Designing a minibinder against a Parcubacteria peptidase

A leucine on a surface helix, flanked by charged residues and lying beside a strand open to backbone pairing, marked this site on a peptidase from the Parcubacteria group. All structures and binding outcomes described here were computed, and none was measured.

The target sequence, possibly one domain of the protein: MATKFIIHGGFAGHVNDQNDAFFKEILQDTSDNPKVLLVYFAKELDRIPVNKEEDLVQFGRNKGSKSISLQVADEGSFVEQVKNADVIYLHGGNTLKLIETLKKFPRLRELVDGKVVAGESAGAYALSTLFYSKRASGDQASEGLGFVPVQTICHYSGENAEKLPENPKLETLLLPDYQYRVF

The starting minibinder, 73 residues long: DDDADDEEFQAIIRALVRIVKDAETNVKVRVRFFDDDGKLKAGVEFTKDNPNEDETMRLFREYPDKYEITISD

Computed backbone of the complex, before any changes:
């Protein structure tokens, strides 16, 4: 299958109908036994246990009839973990830290070919070509890894759209919390 | 830090127990533990009637770095 990208606006850990749709979208095109790689590189260490709990709950409640295996990414095994995974799920947190860490793996775009790749908040920015984040950006948009030809604002509340340049090659994504787009 | 690792493992175990107890269907959870070479060394299964918490905690302490959690019917 072609690589499926899912870009989520934030707070995917909240249990609600919109986030249920997001987790079902992640799993929809997978086999009956998908392997999910949970990427917390953006997180502070004291936040990771809560995010692990949230993911177990979200995948557990939205698995349907599938048997889902979950592993946590670590930098030392990351390439092999990605090769073995069906789903790569990039969590939010520190956007620049996430992007810098992922750049250590220059063949990542090829490694995810044919997989589902989801990004929430900072994870969405990492997959984007350009993004604007009040915490991570200065006066102008910043660069993501460019896996998806989009320019993105997550947690969108009606502000800062003018920080994204006019660019006819990039689709503009203004994503409120809980909302997602598929590419 | 060993104390931080134990708190993380306890949080995972609590989440797994909650998943099997709260499910409307007979959900089971399996945790598989691997050595540094990726060889399977052990596994435990959580069900509503047998959550295996003490054995799971022991295995997390022995194989803290490589494990896989499977949630299925």
């Amino acid at each position: 299958m072609a690589t499926k990208f899912i870009i989520h606006g934030g707070f995917a850990g909240h249990v609600n109908d919109q986030n249920d749709a997001f987790f079902k979208e992640i799993l929809q095109d997978t086999s009956d036994n998908p392997k999910v790689l949970l990427v917390y590189f953006a997180k502070e260490l004291d936040r990771i246990p809560v995010n692990k709990e949230e993911d177990l709950v979200q995948f557990g409640r939205n698995k349907g009839s599938k048997s889902i295996s979950l592993q946590v990414a670590d930098e030392g095994s990351f390439v092999e973990q990605v090769k073995n995974a069906d789903v790569i799920y990039l969590h939010g947190g520190n956007t620049l830290k996430l992007i810098e860490t992922l750049k250590k793996f220059p063949r990542l775009r090829e490694l995810v070919d044919g997989k589902v790749v989801a990004g929430e908040s900072a994870g969405a920015y990492a997959l984007s070509t350009l993004f604007y984040s009040k915490r991570a950006s200065g006066d102008q948009a910043s660069e993501g890894l460019g896996f998806v030809p989009v320019q993105t604002i997550c947690h969108y509340s009606g502000e800062n759209a003018e920080k994204l340049p006019e660019n006819p090659k990039l689709e503009t994504l203004l994503l409120p919390d809980y909302q997602y787009r598929v590419f | 830090d060993d104390d931080a690792d134990d708190e993380e493992f306890q949080a995972i175990i609590r989440a797994l127990v909650r998943i099997v107890k709260d499910a409307e269907t007979n959900v089971k959870v399996r945790v598989r533990f691997f050595d540094d070479d990726g060889k399977l060394k052990a596994g435990v299964e959580f069900t509503k009637d047998n959550p295996n918490e003490d054995e799971t905690m022991r295995l997390f302490r022995e194989y803290p770095d490589k494990y896989e959690i499977t949630i299925s019917d």

That leucine, target Leu56, was covered by Leu16 and Ile19 from the binder's first helix and Ile69 from its third strand. The strand paired with target Ile68 and Leu70, while binder Glu8 and Asp73 formed salt bridges with target Lys52 and Lys63, respectively. Every mutation was made in the binder, on the best design so far.

Trial 1 changed glutamate 8 to glutamine and isoleucine 69 to leucine, and predicted affinity was far lower. The variant could not be placed reliably on the target. Glutamine lacked the charge that had paired with target Lys52, and leucine altered the branching of a side chain that had rested on Leu56. Either could have been responsible.

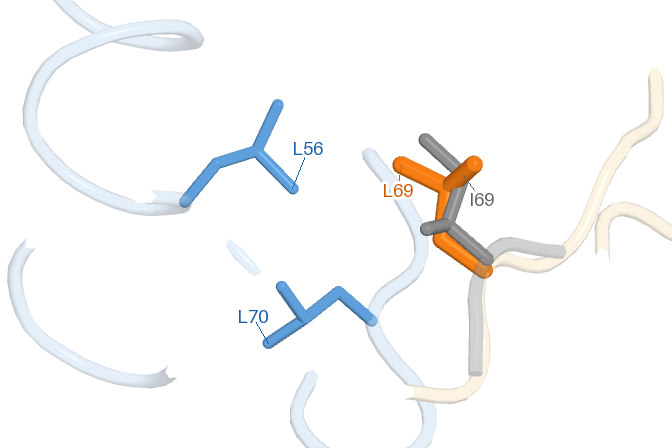
Isoleucine 69 to leucine beside target Leu56 and Leu70, with the old side chain gray, the new one orange and target residues blue. Each close-up shows one of several predicted models, with close polar atoms joined by dashes; the text counts only contacts that most of the models share.

Trial 2 changed tyrosine 67 to asparagine. Predicted affinity was higher, making this the best design so far. The tyrosine had hydrogen-bonded to target Lys52, whereas the smaller asparagine only grazed Lys52, Leu70 and Gln71, and binder Glu8 lost its salt bridge as well. These losses did not explain the gain.

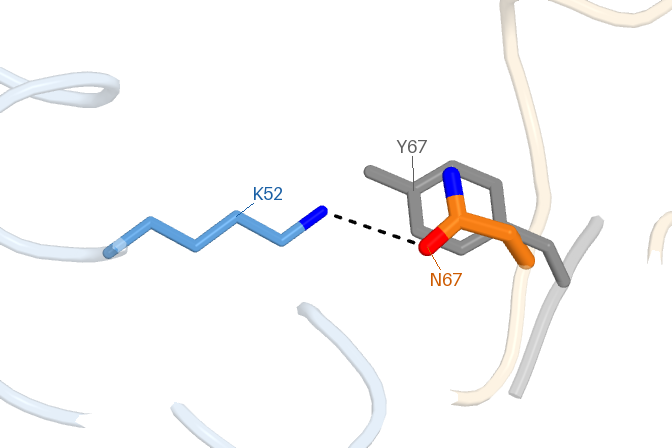
Tyrosine 67 to asparagine, with target Lys52.

In trial 3, glutamate 8 to aspartate left predicted affinity about the same and was not kept. Both acids lay against target Pro49, and binder Ile12 gained contact with Leu56. With the salt bridge already absent, side-chain length at this helix position seemed to matter little.

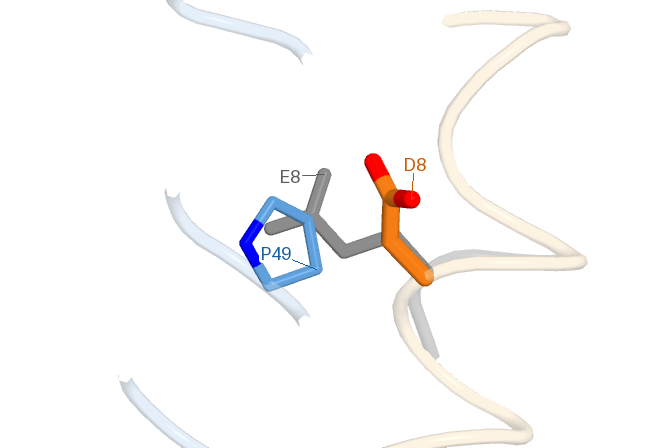
Glutamate 8 to aspartate, with target Pro49.

Trial 4 combined asparagine 67 to tyrosine with aspartate 73 to asparagine, giving far lower predicted affinity. The tyrosine's hydrogen bond and the Glu8 salt bridge, both to target Lys52, returned. At the binder's terminus, the salt bridge to target Lys63 gave way to hydrogen bonds with that lysine and the backbone of Gly64. More polar contacts did not make a better design, and the pair was dropped.

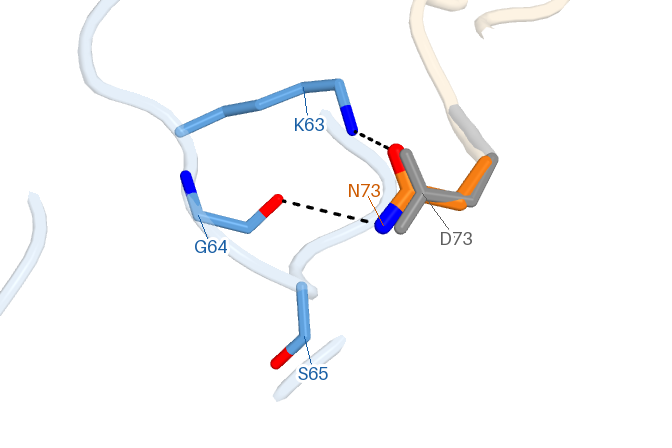
Aspartate 73 to asparagine, with target Lys63, Gly64 and Ser65.

Trial 5 changed glutamate 68 to glycine, and predicted affinity came out far lower. The glutamate had lain across target Ser69 and Gln71, and without it no dependable binding arrangement emerged. Glycine removed that side chain, and its flexibility may also have loosened the pairing strand.

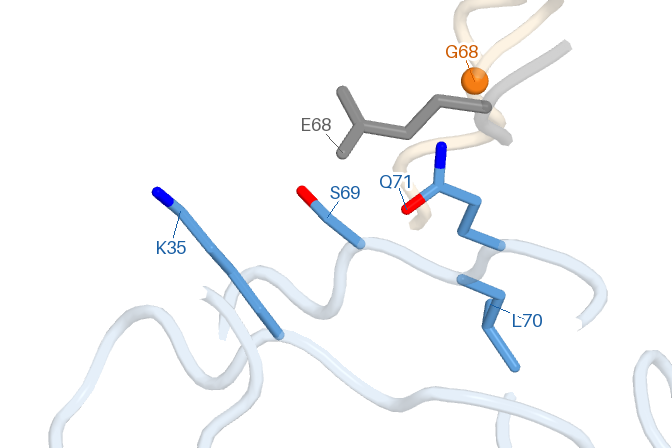
Glutamate 68 to glycine, with target Lys35, Ser69, Leu70 and Gln71.

Trial 6 made aspartate 73 to asparagine alone, with predicted affinity essentially unchanged. A hydrogen bond to target Lys63 replaced the salt bridge and apparently sufficed here, though the aspartate was retained. This pointed to the tyrosine, alone or in combination, as the source of the loss in trial 4.

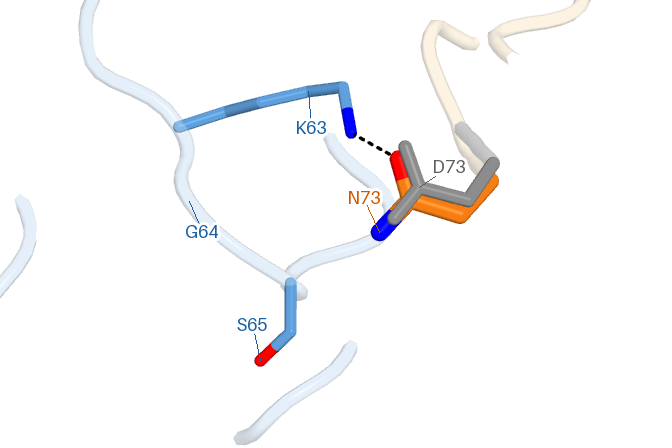
Aspartate 73 to asparagine, near target Lys63, Gly64 and Ser65.

Trial 7 paired glutamate 8 to alanine with asparagine 67 to tyrosine. Predicted affinity was lower. Alanine preserved the contact with target Pro49, and tyrosine again hydrogen-bonded to Lys52. The effects could not be separated, but the result fitted a preference for asparagine at binder position 67.

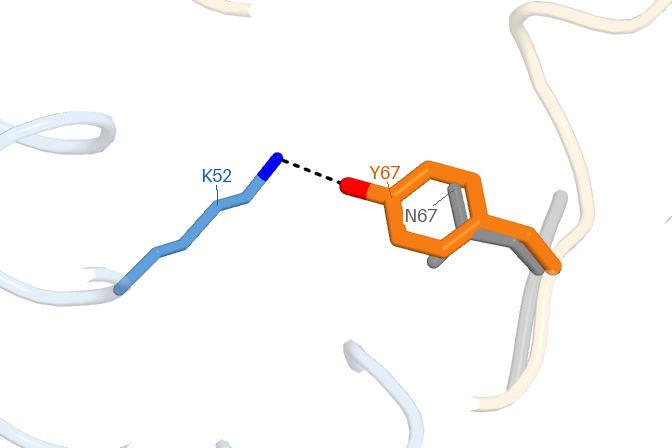
Asparagine 67 to tyrosine, with target Lys52.

In trial 8, isoleucine 71 to proline gave far lower predicted affinity, and the binder's placement became uncertain. The isoleucine had nestled against target Gly60, Lys63 and Leu70 while its backbone bonded to that of Ile68. Proline, with a constrained ring and no amide hydrogen, probably disrupted this strand pairing.

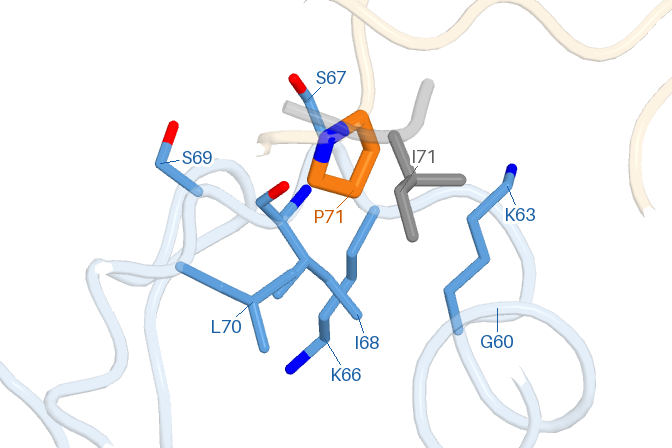
Isoleucine 71 to proline, laid onto the earlier design's pose, with target Gly60, Lys63 and Lys66 through Leu70.

Trial 9 changed glutamate 24 to aspartate and asparagine 26 to aspartate. Predicted affinity held steady, and neither was adopted. These loop positions made no lasting contact with the target before or after, which probably explained their tolerance.

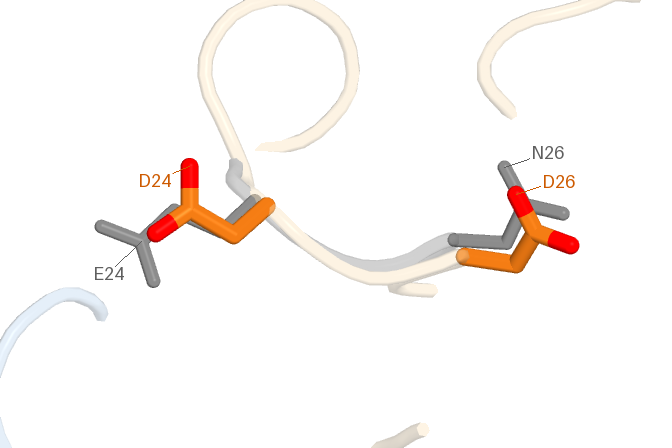
Glutamate 24 to aspartate and asparagine 26 to aspartate, with no target residue close enough to draw.

Trial 10 introduced isoleucine 12 to valine and threonine 70 to isoleucine. With higher predicted affinity, this became the best design so far. On the helix, valine touched target Leu56 as well as Lys52. On the strand, isoleucine traded threonine's hydrogen bond with target Ser69 for packing against it. Binder Glu8 regained its salt bridge to Lys52, Arg14 formed one with target Glu53, and Ala11 met target Pro49, while binder Leu16 left Leu56. The smaller valine may have let the helix settle differently, but neither mutation was tested alone.

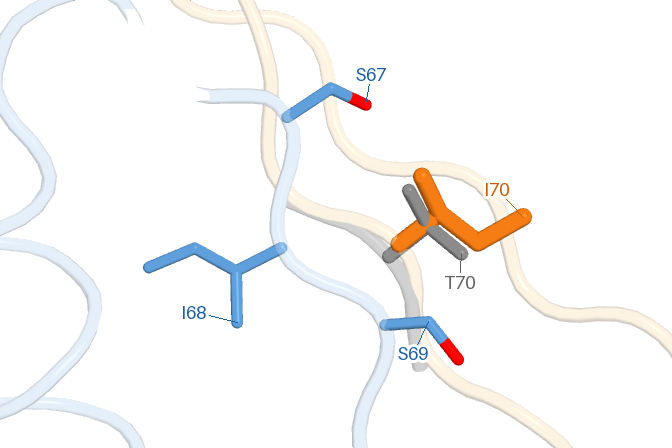
Threonine 70 to isoleucine, with target Ser67, Ile68 and Ser69.

Trial 11, glutamate 68 to leucine, produced far lower predicted affinity and no trustworthy model of the complex. The glutamate had by now been hydrogen-bonding to target Ser69 besides lying against it and Gln71. Leucine suits a strand better than glycine, so its failure suggested that polarity or charge mattered here.

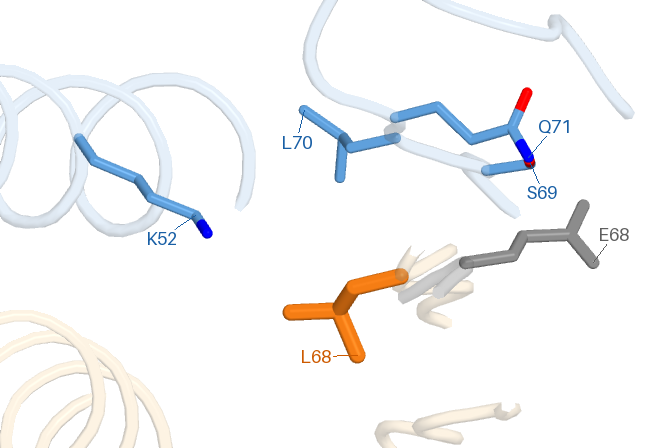
Glutamate 68 to leucine, laid onto the earlier design's pose, with target Lys52, Ser69, Leu70 and Gln71.

Trial 12 changed valine 12 to isoleucine and glutamate 24 to aspartate, and predicted affinity was lower. Position 12 lost target Leu56, binder Leu16 returned to it, and the Arg14 salt bridge to target Glu53 disappeared. Position 24 still made no stable contact and had tolerated aspartate in trial 9, so the extra bulk at position 12 was the likelier cause.

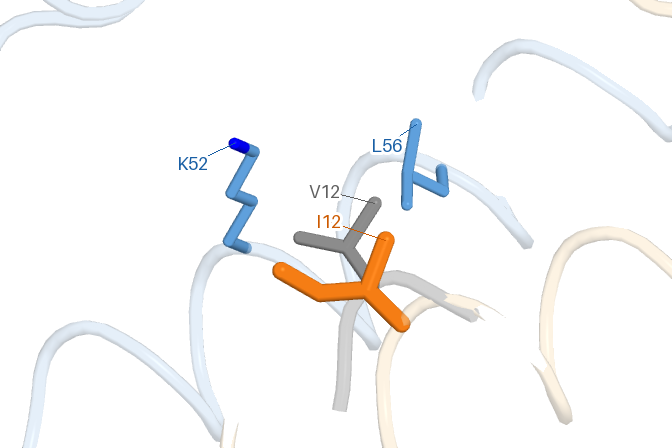
Valine 12 to isoleucine, with target Lys52 and Leu56.

Trial 13 joined isoleucine 19 to valine with glutamate 68 to lysine. Predicted affinity was far lower, with no clear bound position. Valine shortened a side chain that had covered target Leu56 and Val57, and lysine reversed the charge beside Ser69 and Gln71. Earlier results cast suspicion on the lysine without clearing the valine.

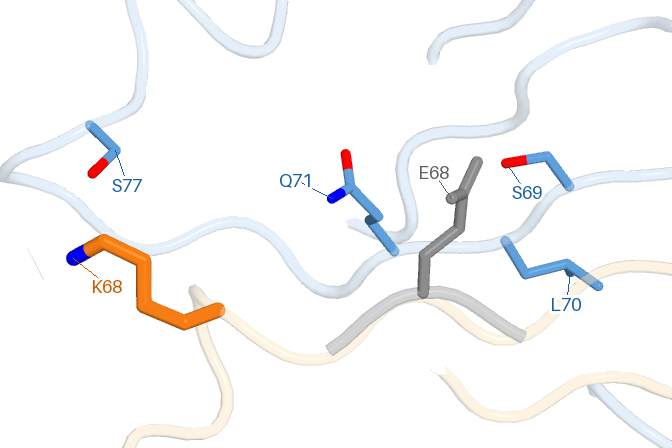
Glutamate 68 to lysine, laid onto the earlier design's pose, with target Ser69, Leu70, Gln71 and Ser77.

In trial 14, isoleucine 71 to tyrosine led to far lower predicted affinity. Tyrosine kept the old contacts, reached target Phe59, and added hydrogen bonds to Ser67 and the backbone of Leu56. Other contacts formed nearby, but binder Ile19 lost target Leu56 and binder Ser72 lost target Ser67. The large ring may have made room for itself at its neighbours' expense.

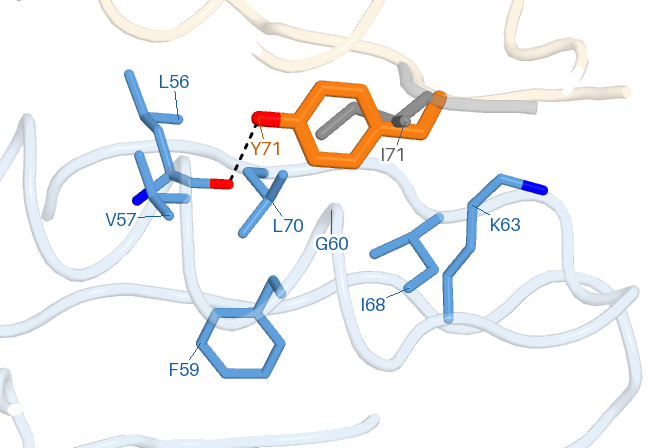
Isoleucine 71 to tyrosine, with target Leu56, Val57, Phe59, Gly60, Lys63, Ile68 and Leu70.

Trial 15 changed alanine 4 to leucine and valine 31 to isoleucine. Predicted affinity was higher, and both were carried forward. Near the start of the helix, leucine reached target Asp46, where alanine had made no consistent contact. Position 31, on the first strand, had no regular target partner in either form. A longer interface or better packing within the binder could have contributed.

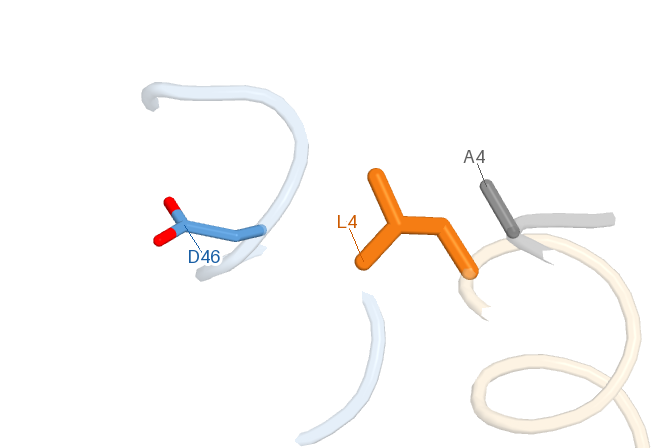
Alanine 4 to leucine, with target Asp46.

Trial 16 repeated aspartate 73 to asparagine, and this time predicted affinity was lower. As in trial 6, a hydrogen bond replaced the salt bridge to target Lys63. The value of the charge apparently depended on the rest of the design, although the contacts did not show why.

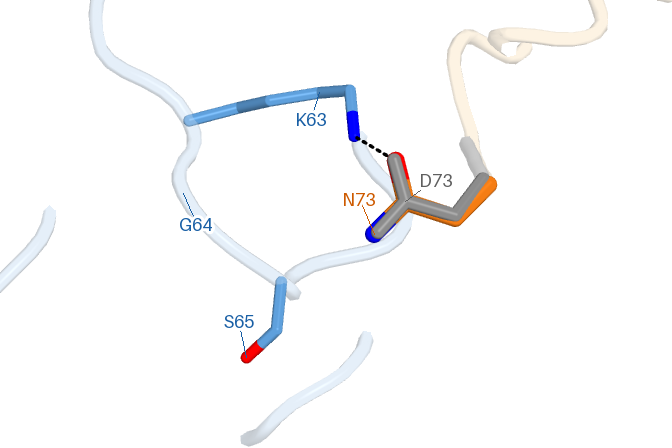
Aspartate 73 to asparagine, beside target Lys63, Gly64 and Ser65.

The best design overall came from trial 15, carrying Leu4, Val12, Ile31, Asn67 and Ile70. Its predicted affinity was far higher than the starting design's, and its interface was modelled with confidence.

Its sequence: DDDLDDEEFQAVIRALVRIVKDAETNVKVRIRFFDDDGKLKAGVEFTKDNPNEDETMRLFREYPDKNEIIISD

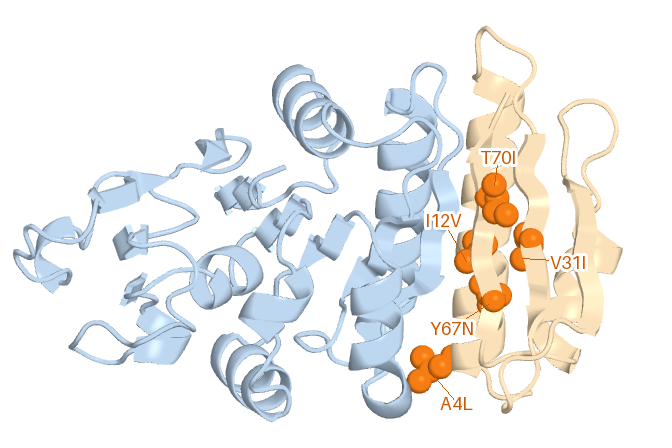
The final complex, with the target pale blue, the binder pale orange and side chains that differ from the start as orange spheres.

The predictions favored a binder that paired a strand with target residues 68 to 70 and laid a helix over Leu56. On that binder strand, Ile69 and Ile71 supplied backbone hydrogen bonds and branched hydrophobic side chains, Glu68 met target Ser69 and Gln71, and Ile70 rested on Ser69. On the helix, the preferred design covered Leu56 with nonpolar Val12, Ala15 and Ile19 and reached target Asp46 with Leu4. Around this core, binder Glu8, Arg14 and Asp73 complemented the charges of target Lys52, Glu53 and Lys63. The predictions argued against replacing Glu68, putting proline or tyrosine at 71, restoring tyrosine at 67 or, less certainly, isoleucine at 12, and neutralizing Asp73 in the finished interface.